Shaping a minibinder for a plant PPM-type phosphatase

A tyrosine followed by two arginines on a strand of the target marks this site, offering a binder both its ring and its backbone. The target is a PPM-type phosphatase domain-containing protein from rosids, and the binder is a helical miniprotein of 82 residues. Every structure and binding effect described here is computed, and none is measured.

Target sequence: MGACCSTHIKHKGKCRPEDEDELPEKVEKSHDGDVTGTGHNGAIVRFQGSSPFISMYSRKGKNGINQDAMTVWENFMGEKDVFFCGVFDGHGPSGHKVARNVGHSLPSKLSSIIETSQLNGCKENDALVSDGQSCGKNDRGGVNKGSAKDRFSSWEASLIEAFKEADDDLSSGLSVDSYCSGTTAVTIIKQDEHLIISNLGDSRAILCTRDGKNRLFPVQLTVDLKPSIPNEVERIEKCGGQVFAMDEEPNVLRVWNPDEDCPGLAMTRAFGDFCLKNYGVSSVPVVSYRRLTSRDEFVVLATDGVWDVLTNKEVITIVDSVEPQSTAAKVLVDYAVRAWRTRCPGSEIDDCAVVCLFLK

Starting binder: MAIEVFQEFVKAFQNYFEFKEGSPEEIKELLEKILAYAKEEGDEELVEAVETLLSFEDIEEAEDEYLELADYAQYVLTESMQ

Here is the predicted structure of the unmutated complex.
């Protein structure tokens, strides 16, 4: 997607949702425009606004309902200075509902899975629970025992389970029609000096760090999961799905259900899209890990409304330049909108959502 | 070719420094391949970086420098997907 404004096709703009957007009933709004709630174990759930280490902002595109969602859980799992950050790019007729549903439920499901894992870990000790001290107080949210590889494997297993539970809930169809609607997800958990990164789809997270000469340097934390990736294509074709581009969009590969007239999907993994789940579209996230150092400055999670028009280097340069940092996400979205207008004249501006997590 | 070597280096770095798997010999072998590539391309900054890493007798003392090369390798891999 370099300077590919002429090839950008807005699949979200073709289908307008029939229902109005609604905020969750337990969400608090402040006069500052902050939108927060209370999550599992008293975490602070932020849907809009900022805090000392968080800047977040979303803007709808040219027409229709904003189908992007984002959430930040501060004090995640009840632990001070632990964050869960997520961005979600909804698509299809009900994409805004799918994105909002997953954005709300996913961190809660993960928190519950980790809490259950901690309880099971305590049972594995031979010591009697009656002494009350067999598990200790050094627990940092359920996945901090064993070697570094064992800790990462536990996070990975918990995230895979949480993604499966969220997708299974969607498959019931009781709250959201997700047959031809879905969402991406990019999530980051920060705990101490550790980032745990999950990716489903083609949204993206990057890290701004500094090289040995103190120059700004971008590290891409996720791979955009598109049908151009050989291992993704192999899975899809083995399941009977088809990968090709429409004549009108020769540069955009899509995944197709050969047995039903469903919209083609420009990514290989997503929540929802059950019309394609039997044809190789997966809800299994790619989970990865980064240990933070003193050179690491901030993380940016964003939907493709940003990445389609700005390079990783441009993004970190913009965010680094912003003062106060609480406004960085809005400034970045403003630059993305200007880039849409100047680099992609005639294209419809996409929805944008940005979460910046500052590490200093 | 270069893409494969950079991919292997990023994996070897994480295995050794984060997961305590693999060996210093494996990483040094990959460094020699990266050095050969850097010399062929005339990339003097990369040559200097790799030669510095090879000069450390105990690679545990150079983890930050190895991470810097791993970040660069990831950047090269990301650019190749554009």
């Amino acid at each position: 997607m370099g300077a590919c404004c002429s090839t950008h096709i807005k699949h979200k703009g073709k289908c307008r949702p029939e229902d109005e957007d609604e905020l969750p009933e337990k969400v608090e709004k402040s006069h500052d425009g902050d939108v927060t709630g209370t999550g599992h174990n008293g975490a602070i759930v932020r849907f809009q606004g900022s805090s000392p280490f968080i800047s977040m902002y979303s803007r709808k595109g040219k027409n229709g309902i904003n189908q992007d969602a984002m959430t930040v859980w501060e004090n995640f799992m009840g632990e001070k200075d632990v964050f869960f950050c997520g961005v979600f790019d909804g698509h299809g007729p009900s994409g805004h509902k799918v994105a909002r549903n997953v954005g709300h439920s996913l961190p809660s499901k993960l928190s519950s899975i980790i809490e259950t894992s901690q309880l099971n870990g305590c049972k594995e000790n031979d010591a009697l629970v009656s002494d009350g001290q067999s598990c200790g107080k050094n627990d940092r949210g359920g996945v901090n025992k064993g070697s570094a590889k064992d800790r990462f494997s536990s996070w990975e297993a918990s995230l895979i389970e949480a993604f499966k539970e969220a997708d299974d809930d969607l498959s019931s169809g009781l709250s959201v029609d997700s047959y031809c609607s879905g969402t991406t997800a990019v999530t980051i958990i920060k705990q101490d000096e550790h980032l745990i990164i999950s990716n489903l789809g083609d949204s993206r997270a990057i890290l701004c760090t500094r090289d040995g000469k103190n120059r700004l340097f971008p590290v891409q934390l996720t791979v955009d999961l598109k049908p151009s990736i050989p291992n993704e294509v192999e899975r899809i074709e083995k399941c009977g799905g088809q990968v090709f581009a429409m004549d009108e969009e020769p540069n955009v590969l899509r995944v197709w259900n050969p047995d039903e007239d469903c919209p083609g999907l420009a990514m290989t993994r997503a929540f929802g899209d059950f019309c394609l789940k039997n044809y190789g579209v997966s809800s299994v996230p790619v989970v990865s890990y980064r240990r933070l150092t003193s050179r690491d400055e901030f993380v940016v999670l964003a939907t493709d409304g940003v990445w389609d028009v700005l390079t990783n280097k441009e993004v970190i340069t913009i965010v680094d330049s912003v003062e106060p940092q609480s406004t960085a996400a809005k400034v970045l979205v403003d630059y993305a909108v200007r880039a849409w207008r100047t680099r992609c004249p005639g294209s419809e501006i996409d929805d944008c959502a940005v979460v910046c997590l500052f590490l200093k | 070719m270069a893409i494969e070597v950079f991919q292997e280096f990023v994996k070897a770095f994480q295995n050794y420094f984060e997961f305590k798997e693999g060996s210093p010999e494996e990483i040094k072998e990959l460094l020699e391949k990266i050095l050969a590539y850097a010399k062929e391309e005339g990339d003097e900054e990369l040559v200097e970086a790799v030669e510095t890493l090879l000069s450390f007798e105990d690679i545990e003392e150079a983890e930050d420098e190895y991470l810097e090369l791993a970040d660069y390798a990831q950047y090269v891999l990301t650019e190749s997907m554009q």

Each mutant is made from the template, the best design so far. All substitutions are in the binder.

Q: Binder E63 and Y72, both in helix 4, form a salt bridge with target R291 and lie against target F217, respectively. Loop residue D43 has no lasting contact. What does D43S/E63I/Y72F do?

A: It is a far poorer predicted binder, with no reliable placement on the target. Losing the charge pair with R291 is a plausible cause, but the substitutions are not tested separately.

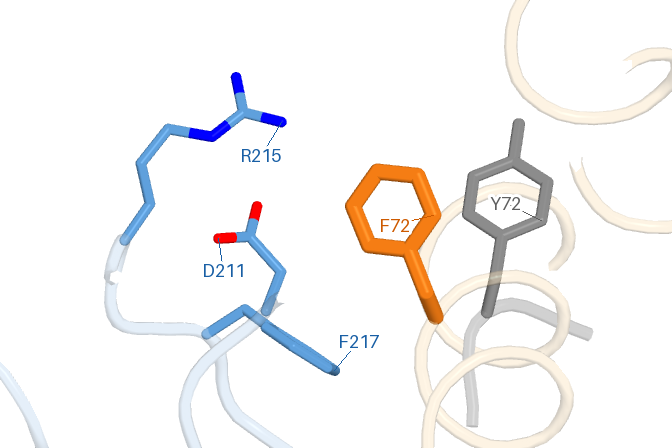
Y72F beside target D211, R215 and F217, with the old side chain gray, the new one orange and the target's residues blue. The close-ups each come from a single predicted structure, whose polar contacts are dashed; only those that persist from model to model count as bonds in the text.

Q: In binder helix 1, Q14 hydrogen-bonds to the backbone of target Y289, E18 rests on Y289 and pairs with target R291, and V10 makes no steady contact. How does V10M/Q14N/E18N fare?

A: It comes out far behind in the prediction, and no clear binding mode emerges. Asparagine is shorter than either residue it replaces and may fail to reach the strand.

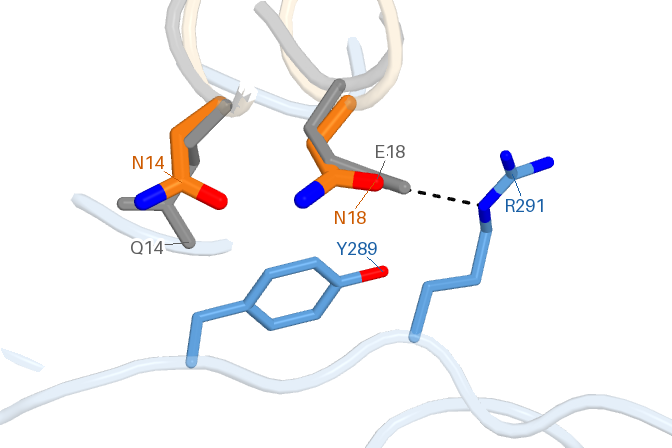
E18N and Q14N with target Y289 and R291.

Q: What about Q14A alone, which removes the amide that bonds to the target's Y289 backbone?

A: The modelled interaction gets much weaker, and the binder's position becomes uncertain. This isolates Q14. A hydrogen bond to backbone demands precise distance and direction, so it probably helps hold helix 1 in register.

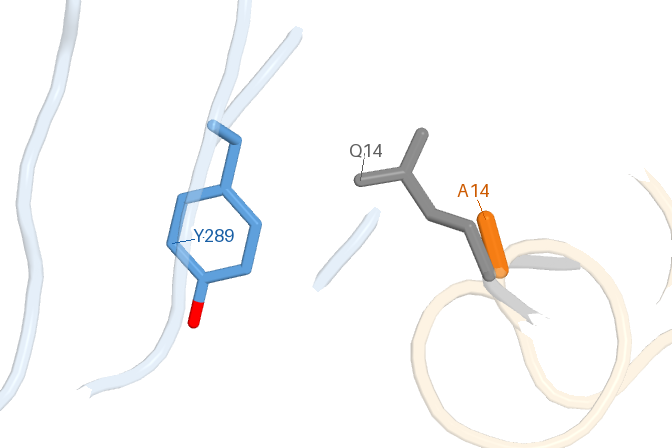
Q14A, overlaid on the template's pose, with target Y289.

Q: E18Q/K20G/S80A neutralizes the glutamate that meets target Y289 and R291, and changes loop and helix 4 residues that lack stable contacts. Which way does it go?

A: The modelled interface improves, and this mutant becomes the template. Q18 stays against Y289 without the salt bridge, G20 grazes target K145, and A80 remains out of contact. The charge at 18 appears dispensable, though the gain cannot be assigned to one substitution.

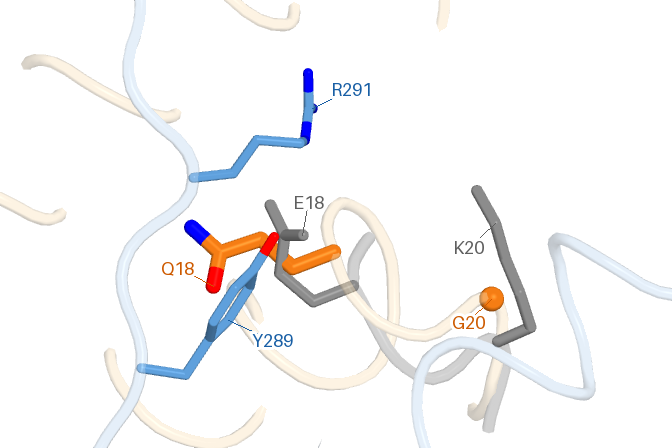
E18Q and K20G with target Y289 and R291.

Q: Binder Q14 and Q18 both meet target Y289, while E45 in helix 3 pairs with target K213 and R215. What follows from Q14F/Q18H/E45H?

A: The modelled interface deteriorates sharply, leaving no trustworthy arrangement. A phenylalanine side chain cannot make Q14's hydrogen bond, which may be explanation enough. Removing an acid from beside basic residues could add to the cost.

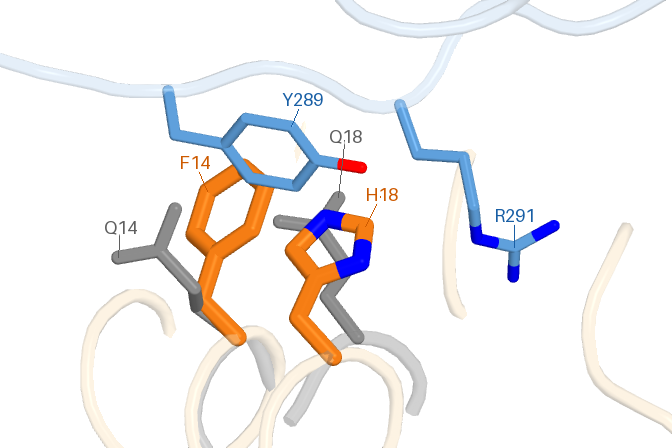
Q18H and Q14F, overlaid on the template's pose, with target Y289 and R291.

Q: Binder F19 nestles among target A148, K149, F152 and Y289, and loop residue E21 pairs with K149. L67 in helix 4 brushes target R290, T293 and R295. What does F19V/E21M/L67F bring?

A: A much poorer predicted binder results, without a well-defined position. Valine probably cannot fill the space of the F19 ring, although the lost charge or the added bulk at 67 could also matter.

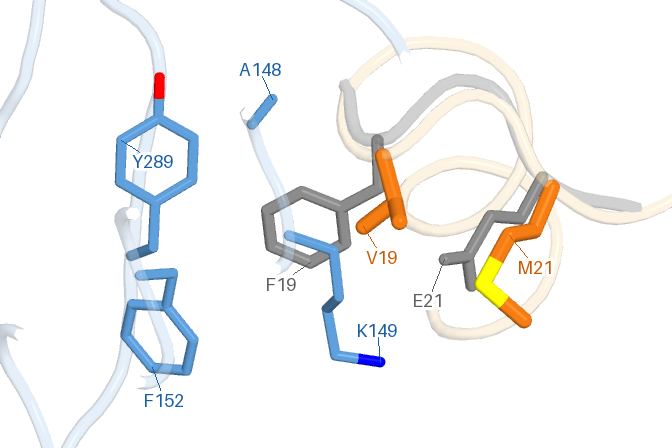
F19V and E21M, overlaid on the template's pose, with target A148, K149, F152 and Y289.

Q: Y66 in binder helix 4 has no persistent contact with the target. What happens with Y66N?

A: It comes out behind in the prediction. N66 makes no steady contact either, so contacts do not explain the result. Perhaps the ring supports the binder's own fold.

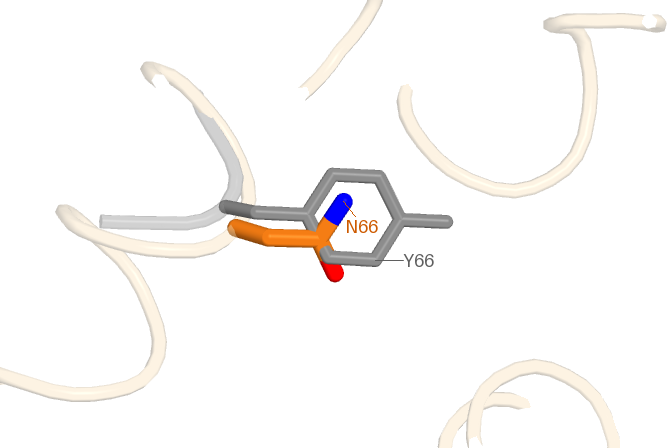
Y66N, with no target residue near enough to draw.

Q: Near the binder's C-terminus, T78 leans on target Q220, Q74 skims target V219 and Q220, and Q82 skims target R204 and Q220. How does Q74H/T78N/Q82T compare?

A: The modelled interaction is far weaker. H74 and T82 lose touch, and N78 only grazes Q220. These light contacts may together steady the end of helix 4.

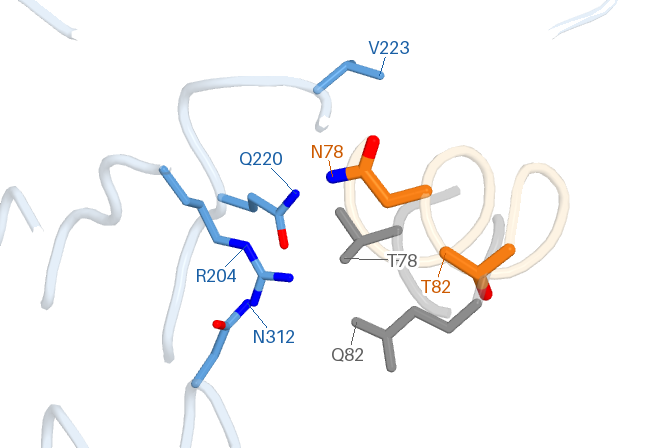
T78N and Q82T with target R204, Q220, V223 and N312.

Q: Binder Q18 rests on target Y289, while V5, earlier in helix 1, has no regular partner on the target. What is the effect of V5T/Q18D?

A: This is a better predicted binder and the new template. D18 keeps the Y289 contact and forms a salt bridge with target R291, while binder Y72 loosens from target F217. Charge alone is an unlikely explanation, since E18 made that bridge too. The shorter side chain may fit better, or T5 may contribute.

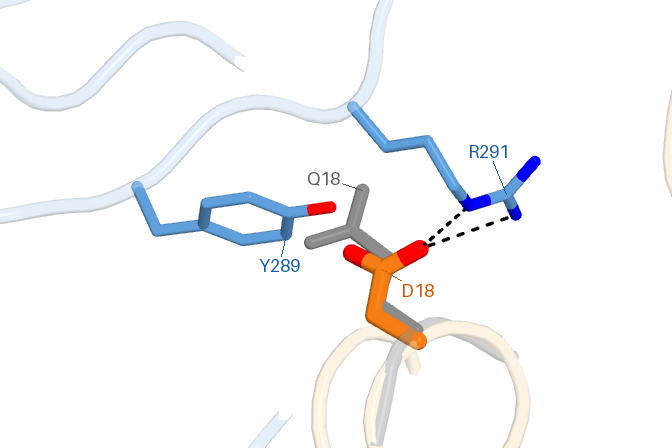
Q18D with target Y289 and R291.

Q: Binder Q14 bonds to the target's Y289 backbone, D18 meets Y289 and R291, and Y72 now only brushes F217. Where does Q14Y/D18E/Y72P land?

A: Far behind in the prediction, with no dependable docking. As with every replacement of Q14 so far, the backbone bond is a suspect. Proline may also distort helix 4.

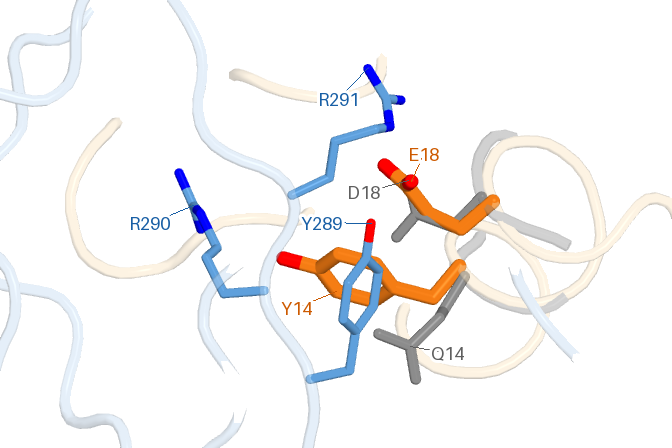
D18E and Q14Y, overlaid on the template's pose, with target Y289, R290 and R291.

Q: Binder F19 sits against target A148, K149, F152 and Y289, E21 pairs with K149, and Y75 in helix 4 lies on target F217. What comes of F19S/E21T/Y75W?

A: The modelled interaction weakens greatly, and the binder cannot be placed with confidence. Serine would leave F19's largely nonpolar niche unfilled. However, both mutants that change F19 also change E21, so their roles remain entangled.

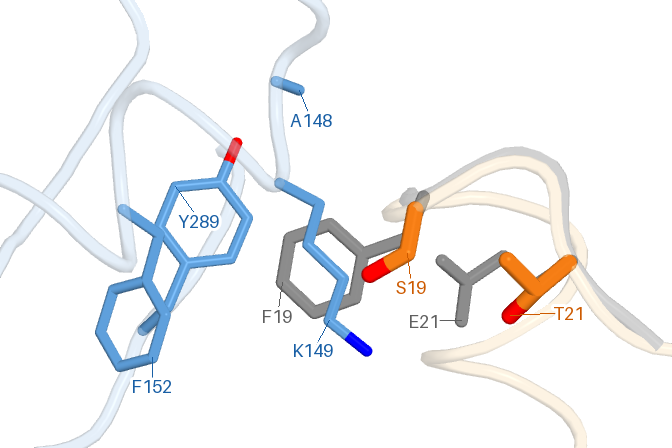
F19S and E21T, overlaid on the template's pose, with target A148, K149, F152 and Y289.

Q: F13 in binder helix 1 holds no steady contact with the target. What does adding a hydroxyl through F13Y do?

A: The mutant comes out ahead in the prediction and is carried forward. Y13 lightly touches target R291. The hydroxyl probably offers the arginine a polar partner while the ring keeps its place.

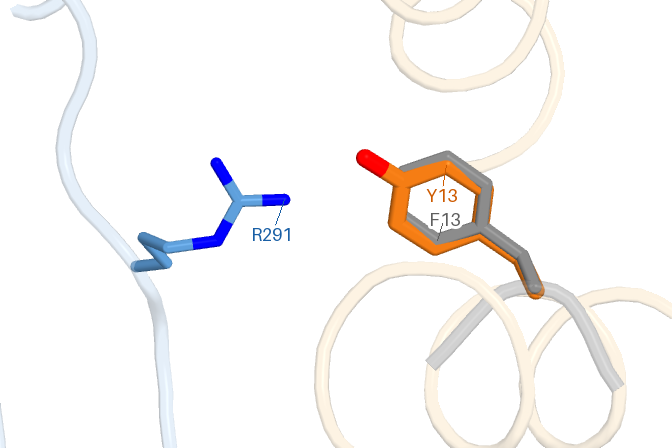
F13Y with target R291.

Q: E68 in binder helix 4 hydrogen-bonds to the backbone of target G212 but presses against target D211, another acid. F6 and V10 in helix 1 lack stable contacts. How does F6Y/V10P/E68T turn out?

A: The modelled interaction gets stronger, making this the template. T68 still touches D211 and hydrogen-bonds to target R295, while Y6 and P10 stay out of contact. Target R291 leaves binder D18, gaining a hydrogen bond with Y13, a salt bridge with D64 and closer packing with E63. Binder F19 loses target A148. Relief of the repulsion at D211 is a likely contributor, but no mutant isolates it.

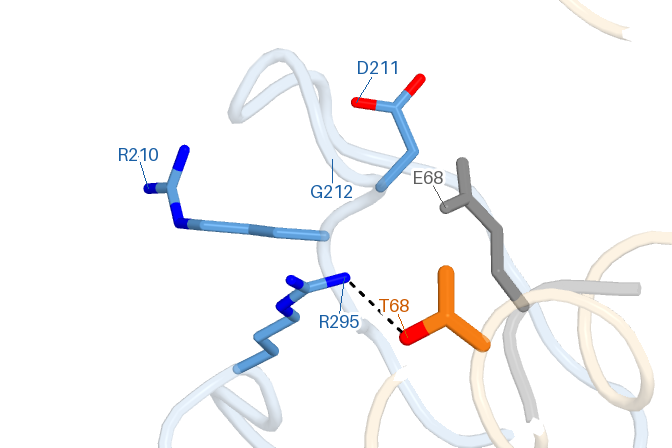
E68T with target R210, D211, G212 and R295.

That mutant is the best overall and a far better predicted binder than the start, with a confidently modelled interface. It carries V5T/F6Y/V10P/F13Y/E18D/K20G/E68T/S80A.

Final binder: MAIETYQEFPKAYQNYFDFGEGSPEEIKELLEKILAYAKEEGDEELVEAVETLLSFEDIEEAEDEYLTLADYAQYVLTEAMQ

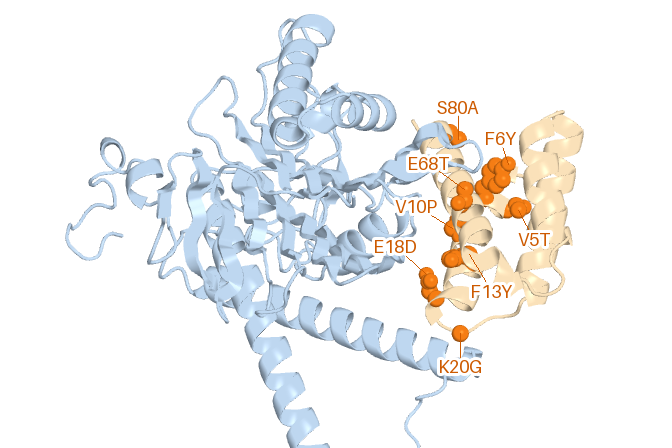
The whole final complex, with the target pale blue, the binder pale orange and side chains that differ from the start as orange spheres.

What, then, does this target want? The predictions favor glutamine at binder position 14, bonded to the target's Y289 backbone, and tyrosine at 13, beside target R291. Single substitutions support both choices.

Less directly, they favor aromatic rings at binder positions 19, against target K149, F152 and Y289, and 75, against target F217 and P218. Acids suit the target's arginines: binder E45 meets R215, E63 and D64 meet R291, and D71 meets R290. Position 18 can cover Y289 with aspartate or glutamine, and a small neutral polar residue suits 68.

The predictions argue against replacing Q14 or trading the Y66 ring for asparagine. More tentatively, they discourage shrinking F19, loosening the end of helix 4 from target Q220, and placing an acid beside target D211.